# Editing a minibinder against fluorescence recovery protein

The starting design is a 93-residue minibinder that rests its first and third helices against fluorescence recovery protein, the target. All structures and binding effects described here are computed, and none has been measured.

Target sequence: MDVQQVETGNEGIENGWSLEEQAIARKVFDLAYEREIAGLMRWVNEQAGSITQVDDMWRLHDFLSAKRHDLDGKYDFRYPFLVMVFAQLVKEDWLKIPELEGLDPSKRAKISALSKM

Starting design: SLDGLTPAEYAERLYETRRRFLDALAEYLPRILAAAEGGASLADLRARIEAFARDSAAELRRQGYDVEPLGRHIEFHERFVLFEAAERVRARQ

In silico complex, binder last:
């Protein structure tokens, strides 16, 4: 077995995220998104069951539009910002610190500290 | 502010304002961290980071964006950048 089965330690690193860390980041990022979407869908179903006036419908529409833009802004998968993104998701309880296992300990410490700000 | 905007339009505007700030920060971050690694004092780094945040907010205002609702978001990123810079200062000692 020669060079093709072993790569250098720097191959594939993005802004200090190793290939293994990139896979973990994608996994937990998507997990948090799925959790938040599930919660949103439950909330929408509850609101839909309570519609009695047309204005209830317009308020639901406005809330969903606002929520979509908030999610699109919060879920920003750019490596320089992922520590901040994960800190926010931990703060909001969409992720737990143990779910970040496999990330470098310094990243996990930063995420934990920032989540409490 | 909701002056003349539906909640959905306001949210879209806020999203764009936040994204523009993050794009500017993405360009800024490597430069300030290089200065930290290169010997700048923590006091100097703090002043420059504060100026970046203030100048970015001012530029967004000049472009017609309302930055008031993003105060906590900008502060959060400012603290992150300072945290990263301080670590680089400590590491070079």
């Amino acid at each position: 077995m020669d060079v093709q089965q072993v790569e250098t330690g720097n191959e594939g690193i993005e802004n200090g995220w190793s290939l293994e860390e990139q896979a973990i980041a994608r996994k937990v990022f998507d997990l948090a998104y799925e959790r938040e979407i599930a919660g949103l869908m439950r909330w929408v179903n509850e609101q839909a069951g309570s519609i009695t006036q047309v204005d209830d419908m317009w308020r639901l529409h406005d809330f969903l539009s606002a929520k979509r833009h908030d999610l699109d802004g919060k879920y920003d998968f750019r490596y320089p910002f992922l520590v901040m993104v994960f800190a926010q998701l931990v703060k909001e309880d969409w992720l737990k610190i143990p779910e970040l296992e496999g990330l470098d300990p310094s990243k996990r410490a930063k995420i934990s500290a920032l989540s409490k700000m | 502010s909701l002056d003349g905007l539906t909640p959905a339009e306001y949210a879209e505007r806020l999203y764009e304002t936040r994204r523009r700030f993050l794009d500017a920060l993405a360009e800024y971050l490597p430069r300030i961290l290089a200065a930290a690694e290169g010997g700048a004092s923590l006091a100097d780094l703090r002043a420059r980071i504060e100026a970046f945040a203030r100048d970015s907010a001012a530029e967004l205002r000049r472009q017609g964006y309302d930055v008031e609702p993003l105060g906590r978001h900008i502060e959060f990123h400012e603290r992150f950048v300072l945290f990263e810079a301080a670590e680089r200062v400590r590491a070079r000692q």

On binder helix 1, Tyr15 and Arg18 lie along the target's stretch from His69 to Gly73, Asp23 pairs with target Arg78, and Leu25 and Ala26 meet target Phe81. On helix 3, Phe76 and Phe80 cover target Met84 and Leu114, while Glu84 and Glu87 pair with target Lys110. Each variant is made from and compared with the template, meaning the best design so far. Edits are always to the binder.

## Glu87 to Tyr

Might Glu87 to Tyr make this a weaker binder? Not weaker in the prediction, just about equivalent. On helix 3, a salt bridge to target Lys110 gives way to a tyrosine lying against the same lysine. Binder Phe83 reaches target Ala113 while a few contacts elsewhere lapse, so gains and losses may cancel. The template stays.

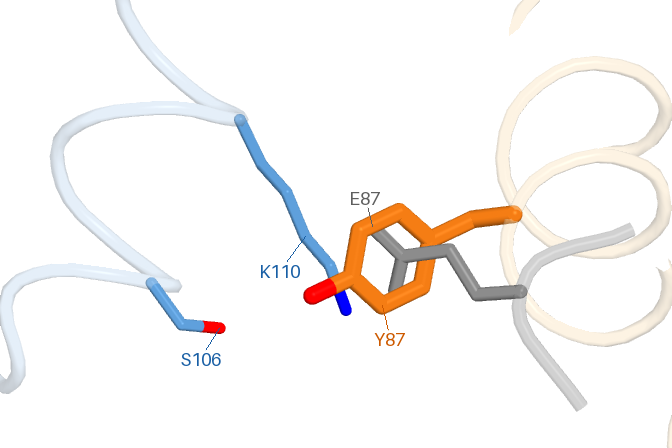
Glu87 to Tyr near target Ser106 and Lys110, with the old side chain gray, the new one orange and target residues blue. Throughout, dashed lines are the polar contacts of just the one model drawn; the description keeps to bonds found in a majority of the models.

## Leu29 to Gly and Arg79 to Leu

Briefly, what do Leu29 to Gly and Arg79 to Leu do to binding? They impair predicted binding severely and are dropped. Leu29 on helix 1 only grazes target Pro80, and Arg79 on helix 3 rests on target Met117. The variant cannot be placed reliably on the target. Glycine may destabilize its helix, but neither edit can be blamed separately.

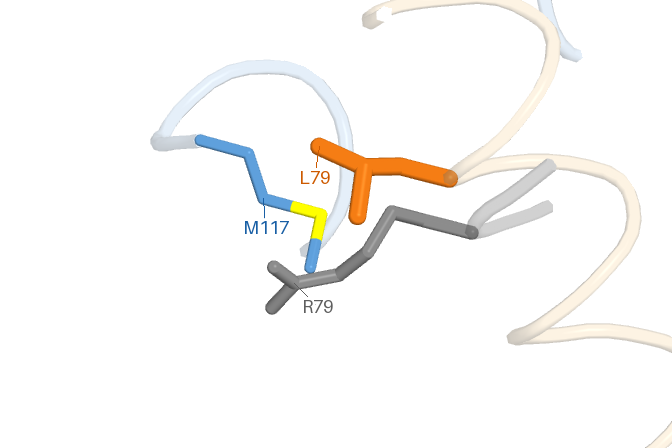
Arg79 to Leu beside target Met117.

## Ala8 to Glu

True or false: Ala8 to Glu changes binding very little? True, as modelled, and the template keeps Ala8. This alanine, early in helix 1, brushes target Ser65, Ala66 and His69. Glutamate settles against Ser65 but forms no salt bridge, and probably adds little at this edge of the interface.

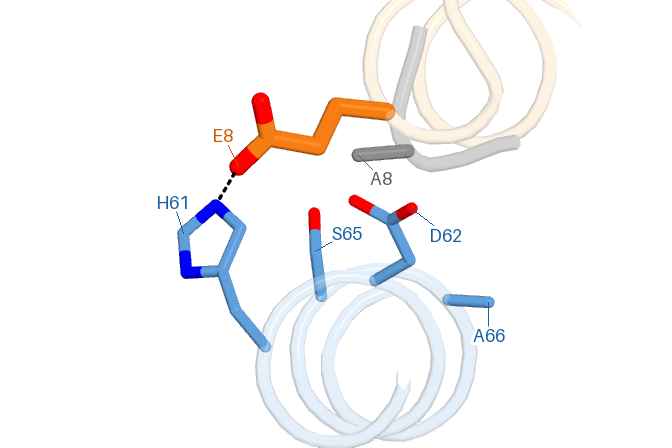
Ala8 to Glu with target His61, Asp62, Ser65 and Ala66.

## Leu22 to Tyr

How should Leu22 to Tyr rank against the template? Below it in predicted binding, so leucine stays. From helix 1, Leu22 makes light contact with the target loop bearing Asp76, Arg78 and Phe81. With tyrosine there is no dependable bound structure to inspect, though the ring may be too bulky for this spot.

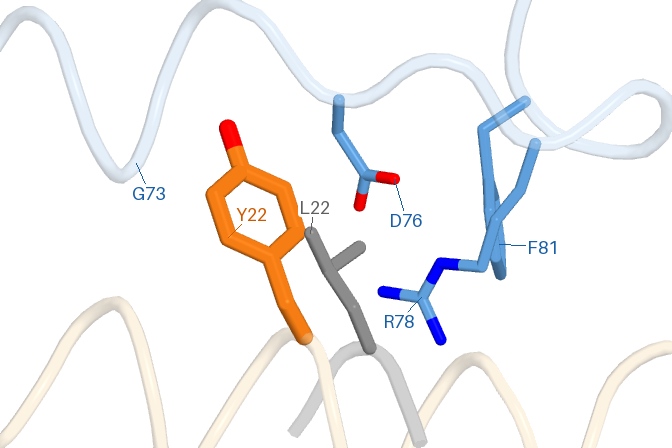
Leu22 to Tyr with target Gly73, Asp76, Arg78 and Phe81.

## Phe83 to Tyr

Would you expect Phe83 to Tyr to loosen the binder's hold? No, the computed hold is about the same, and the edit is not kept. Either ring extends from helix 3 to lie against target Lys110, which suggests that the added hydroxyl is tolerated but contributes little.

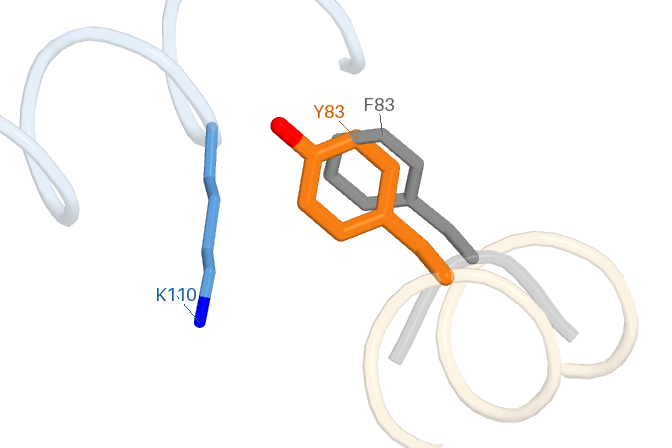
Phe83 to Tyr beside target Lys110.

## Arg18 to Ala

Could you tell me whether Arg18 to Ala makes a weaker binder? Yes, it is predicted to be far weaker, so arginine stays. Arg18 on helix 1 forms a salt bridge with target Asp70 and lies over target Gly73. Alanine has neither the charge nor the reach, which may be why the variant finds no convincing placement.

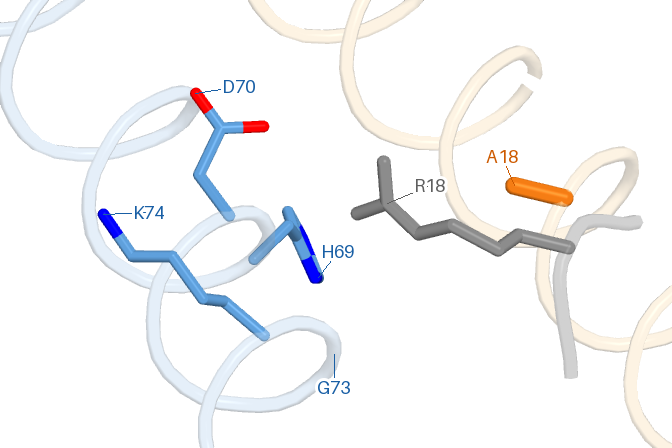
Arg18 to Ala with target His69, Asp70, Gly73 and Lys74.

## Ala26 to Glu

In short, how does Ala26 to Glu affect binding? It improves predicted binding, and Glu26 enters the template. Like alanine, the glutamate on helix 1 touches target Phe81, but it also forms a salt bridge with target Arg78. That arginine is already a partner of binder Asp23, and offering it a second acid is the likely benefit.

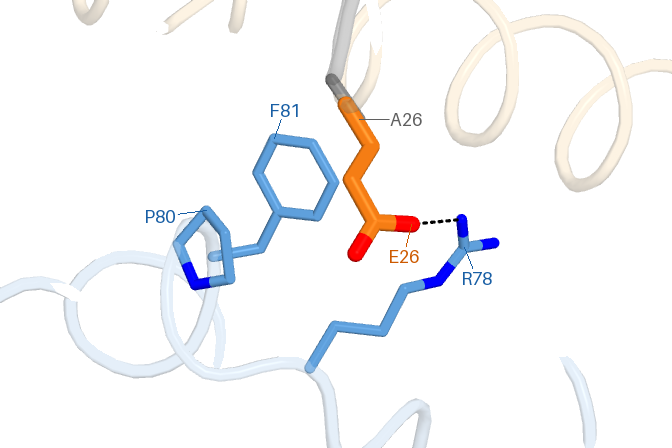
Ala26 to Glu with target Arg78, Pro80 and Phe81.

## Leu22 to Val

Is it true that Leu22 to Val makes little difference? No, modelled binding improves, and Val22 is carried forward. In the template, leucine leans on target Phe81, whereas valine meets both Phe81 and Arg78. Binder Leu29 and Phe80 also close in on Phe81, and binder Tyr15 meets target His69. The smaller side chain seems to let both helices sit more snugly.

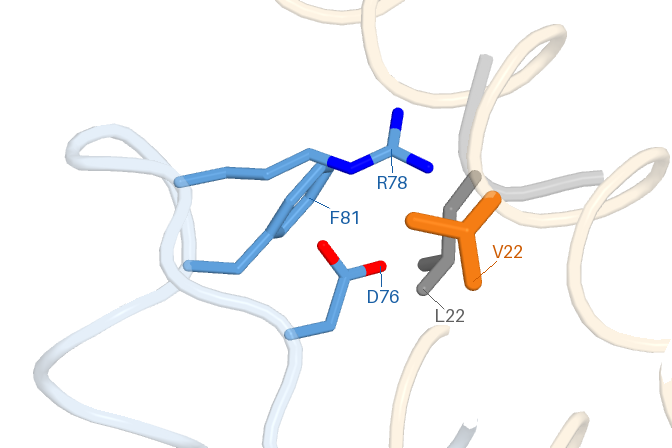
Leu22 to Val with target Asp76, Arg78 and Phe81.

## Glu12 to Gln and Leu25 to Glu

Where does a variant with Glu12 to Gln and Leu25 to Glu rank? About level with the template in predicted binding, so neither edit is kept. Both helix 1 positions retain their target partners, His69 for position 12 and Phe81 for position 25, and binder His77 also reaches Phe81. These contacts appear tolerant of changes in charge, although opposing effects could be cancelling.

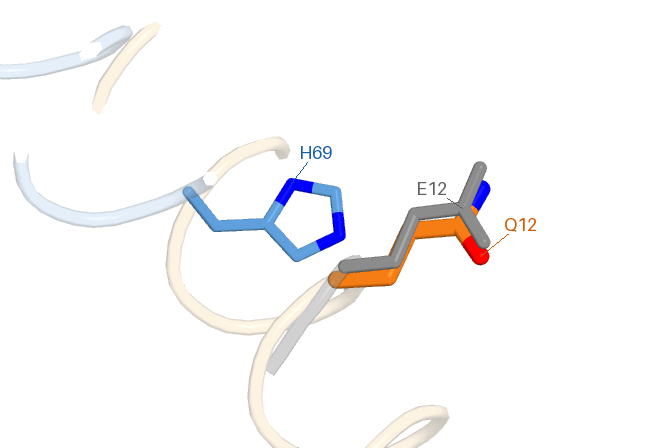
Glu12 to Gln beside target His69.

## Tyr15 to Lys

Should Tyr15 to Lys loosen the hold on the target? No, it is expected to tighten it, and Lys15 joins the template. Tyrosine spans target His69, Asp72 and Gly73, while lysine contacts just Asp72, which also gains a salt bridge from binder Arg18. Earlier in helix 1, binder Ala11 trades target Ala66 for Arg68, and binder Pro7 and Glu12 lose contacts. Positive charge near Asp72 plausibly favors a different seating of the helix.

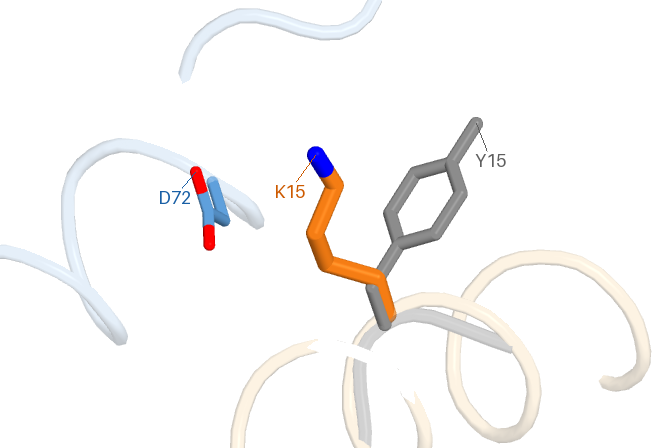
Tyr15 to Lys beside target Asp72, with the old binder laid onto the new pose.

## His73 to Leu and Phe83 to Asp

Briefly, what about His73 to Leu with Phe83 to Asp? The pair greatly impairs computed binding and is dropped. On helix 3, His73 sits against target Gly73, which leucine only skims. Phe83 covers target Lys110 and Leu114, whereas aspartate holds no lasting contact, and binder Phe80 loses Leu114 too. Uncovering that nonpolar surface is a likely cost, but the two edits cannot be separated.

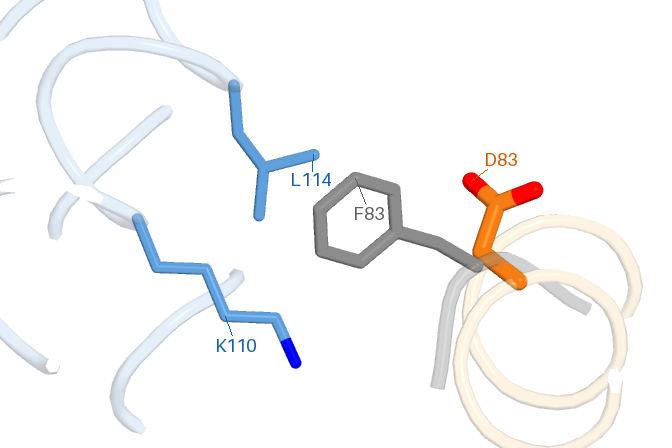
Phe83 to Asp with target Lys110 and Leu114.

## Arg18 to Tyr

True or false: Arg18 to Tyr leaves binding much as it is? False, predicted binding deteriorates, and Arg18 remains. Here arginine hydrogen-bonds to target His69, lies against Asp72 and Gly73, and forms a salt bridge with Asp72. Tyrosine instead hydrogen-bonds to the backbone of target Gly73 and touches Gly73 and Asp76. These contacts apparently fail to repay the lost charge pair and His69 bond.

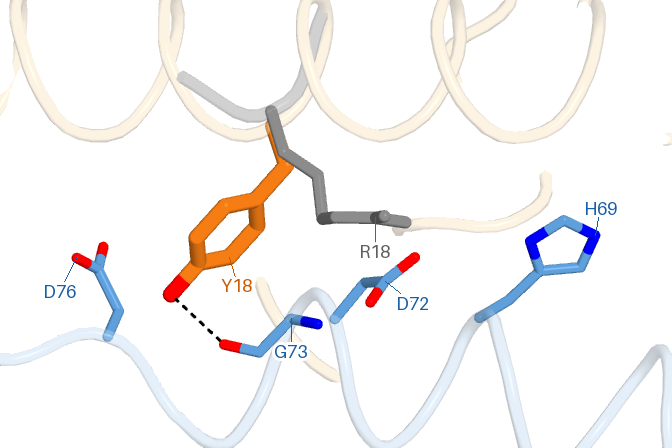
Arg18 to Tyr with target His69, Asp72, Gly73 and Asp76.

## Val22 to Asp

I wonder, does Val22 to Asp make this a weaker binder? Yes, much weaker by prediction, and valine is retained. Val22 nestles against target Arg78 and Phe81, while the aspartate variant has no trustworthy bound arrangement. Despite the nearby arginine, burying an acid beside the target's Phe81 ring and Asp76 is probably costly.

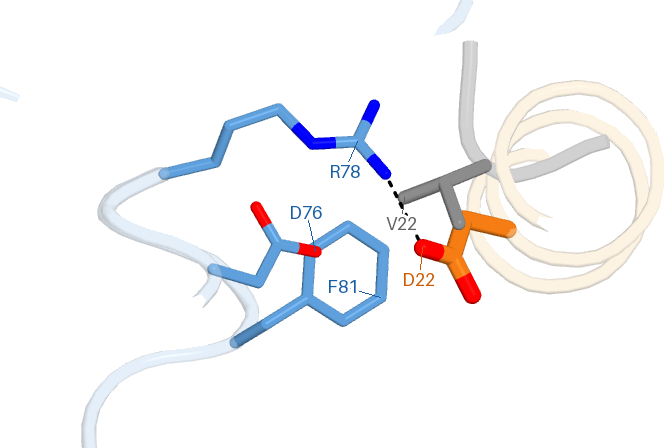
Val22 to Asp with target Asp76, Arg78 and Phe81.

## Phe80 to Leu

What does Phe80 to Leu do? It sharply impairs modelled binding, so the template stands. From helix 3, Phe80 contacts a hydrophobic patch made of target Phe81, Val83, Met84 and Leu114. With leucine, the binder's position becomes uncertain. Leucine is also hydrophobic, so the size and flat shape of the ring seem to matter.

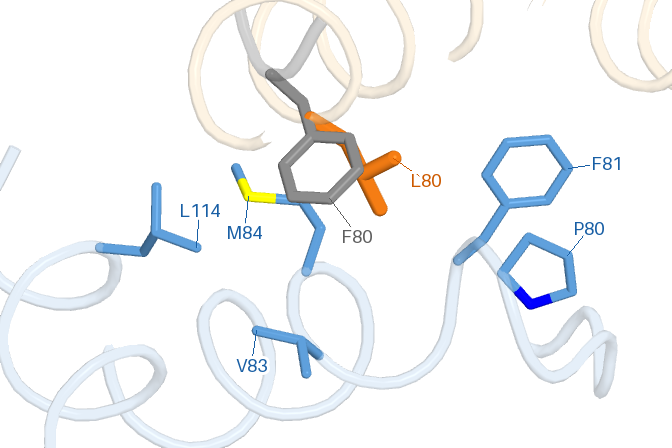
Phe80 to Leu with target Pro80, Phe81, Val83, Met84 and Leu114.

## Phe76 to Trp and Glu87 to Trp

How should Phe76 to Trp with Glu87 to Trp be ranked? Above the template in predicted binding, and both edits are carried forward. Trp76 keeps the phenylalanine's contacts with target Met84 and Gln88, adds Leu114, and hydrogen-bonds to Gln88, which a phenyl ring is not equipped to do.

Trp87 rests against target Lys110 in place of a salt bridge. Binder Glu84 also draws against that lysine, and binder Phe83 reaches target Ala113. Broader coverage by helix 3 may explain the gain, but neither tryptophan is tested alone.

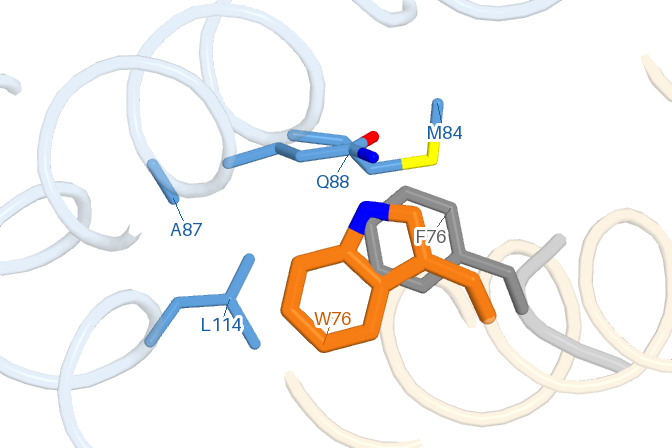
Phe76 to Trp with target Met84, Ala87, Gln88 and Leu114.

## Arg18 to Tyr alongside Trp76 and Trp87

Would you expect Arg18 to Tyr to loosen this template's hold? No, the predicted hold is essentially unchanged, and arginine stays. Arg18 now touches target Asp72 and Gly73 without its earlier salt bridge or hydrogen bond. Tyrosine contacts target Gly73 and Asp76, hydrogen-bonding to Asp76 and the Gly73 backbone, and binder His73 meets target Asp70. The same edit probably costs less here because arginine has less to lose and tyrosine finds another bond.

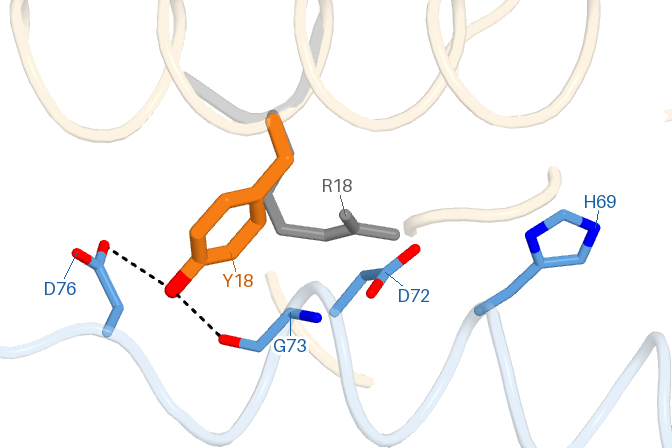
Arg18 to Tyr among target His69, Asp72, Gly73 and Asp76.

## Phe80 to Met

True or false: Phe80 to Met hardly alters binding? False, computed binding deteriorates greatly, and Phe80 is kept. The ring reaches target Phe81, Val83, Met84 and Leu114, but methionine retains only Met84. Binder Trp76 also slips from target Met84 and Leu114 to Val85, and binder Tyr10 loses target His69. As with leucine, a nonaromatic chain seems unable to fill this patch.

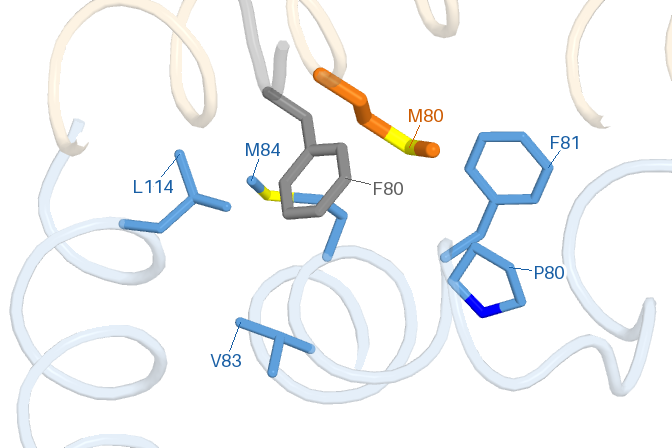
Phe80 to Met with target Pro80, Phe81, Val83, Met84 and Leu114.

## Val22 to Trp and Trp76 to Leu

Might Val22 to Trp with Trp76 to Leu give a weaker binder? Yes, weaker as modelled, and neither edit is adopted. Trp22 keeps target Arg78 and hydrogen-bonds to Asp76, but both it and binder Leu29 lose target Phe81. Leu76 only brushes target Met84 and Gln88, giving up Leu114 and the Gln88 hydrogen bond. New salt bridges from binder Arg72 to target Asp70 and Glu92 apparently do not compensate. Either edit, or both, could be responsible.

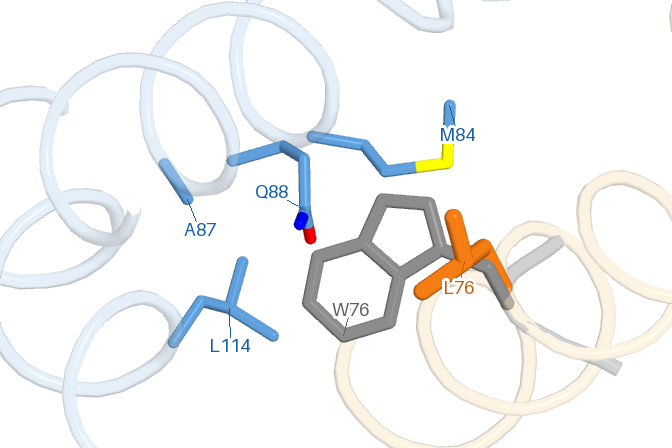
Trp76 to Leu with target Met84, Ala87, Gln88 and Leu114.

## The design with Lys15, Val22, Glu26, Trp76 and Trp87

Which design ranks highest overall? The one combining Tyr15 to Lys, Leu22 to Val, Ala26 to Glu, Phe76 to Trp and Glu87 to Trp. Its predicted binding is far better than the start's, and its interface is modelled with confidence.

Final design: SLDGLTPAEYAERLKETRRRFVDALEEYLPRILAAAEGGASLADLRARIEAFARDSAAELRRQGYDVEPLGRHIEWHERFVLFEAAWRVRARQ

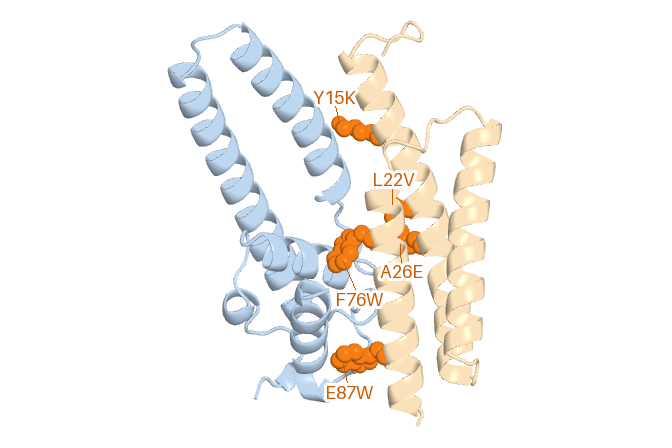
The whole final complex, with the target pale blue, the binder pale orange and side chains that differ from the start as orange spheres.

What does this target want from a binder? On helix 3, the predictions favor aromatic side chains. Phenylalanine at binder position 80 is the clearest case, set against target Phe81, Val83, Met84 and Leu114. Either phenylalanine or tyrosine serves at 83, beside target Lys110, and tryptophans at 76 and 87 are favored as a pair.

On helix 1, they favor a small nonpolar residue at 22, against target Arg78 and Phe81, flanked by complementary charges: glutamate at 26 for target Arg78 and lysine at 15 near target Asp72. Position 18 suits arginine, with tyrosine matching it in only one setting.

The predictions argue against leucine or methionine at 80, alanine at 18, and aspartate or tyrosine at 22. Glycine at 29, aspartate at 83, tryptophan at 22 and leucine at 73, 76 or 79 also call for caution, though each is seen only together with another edit.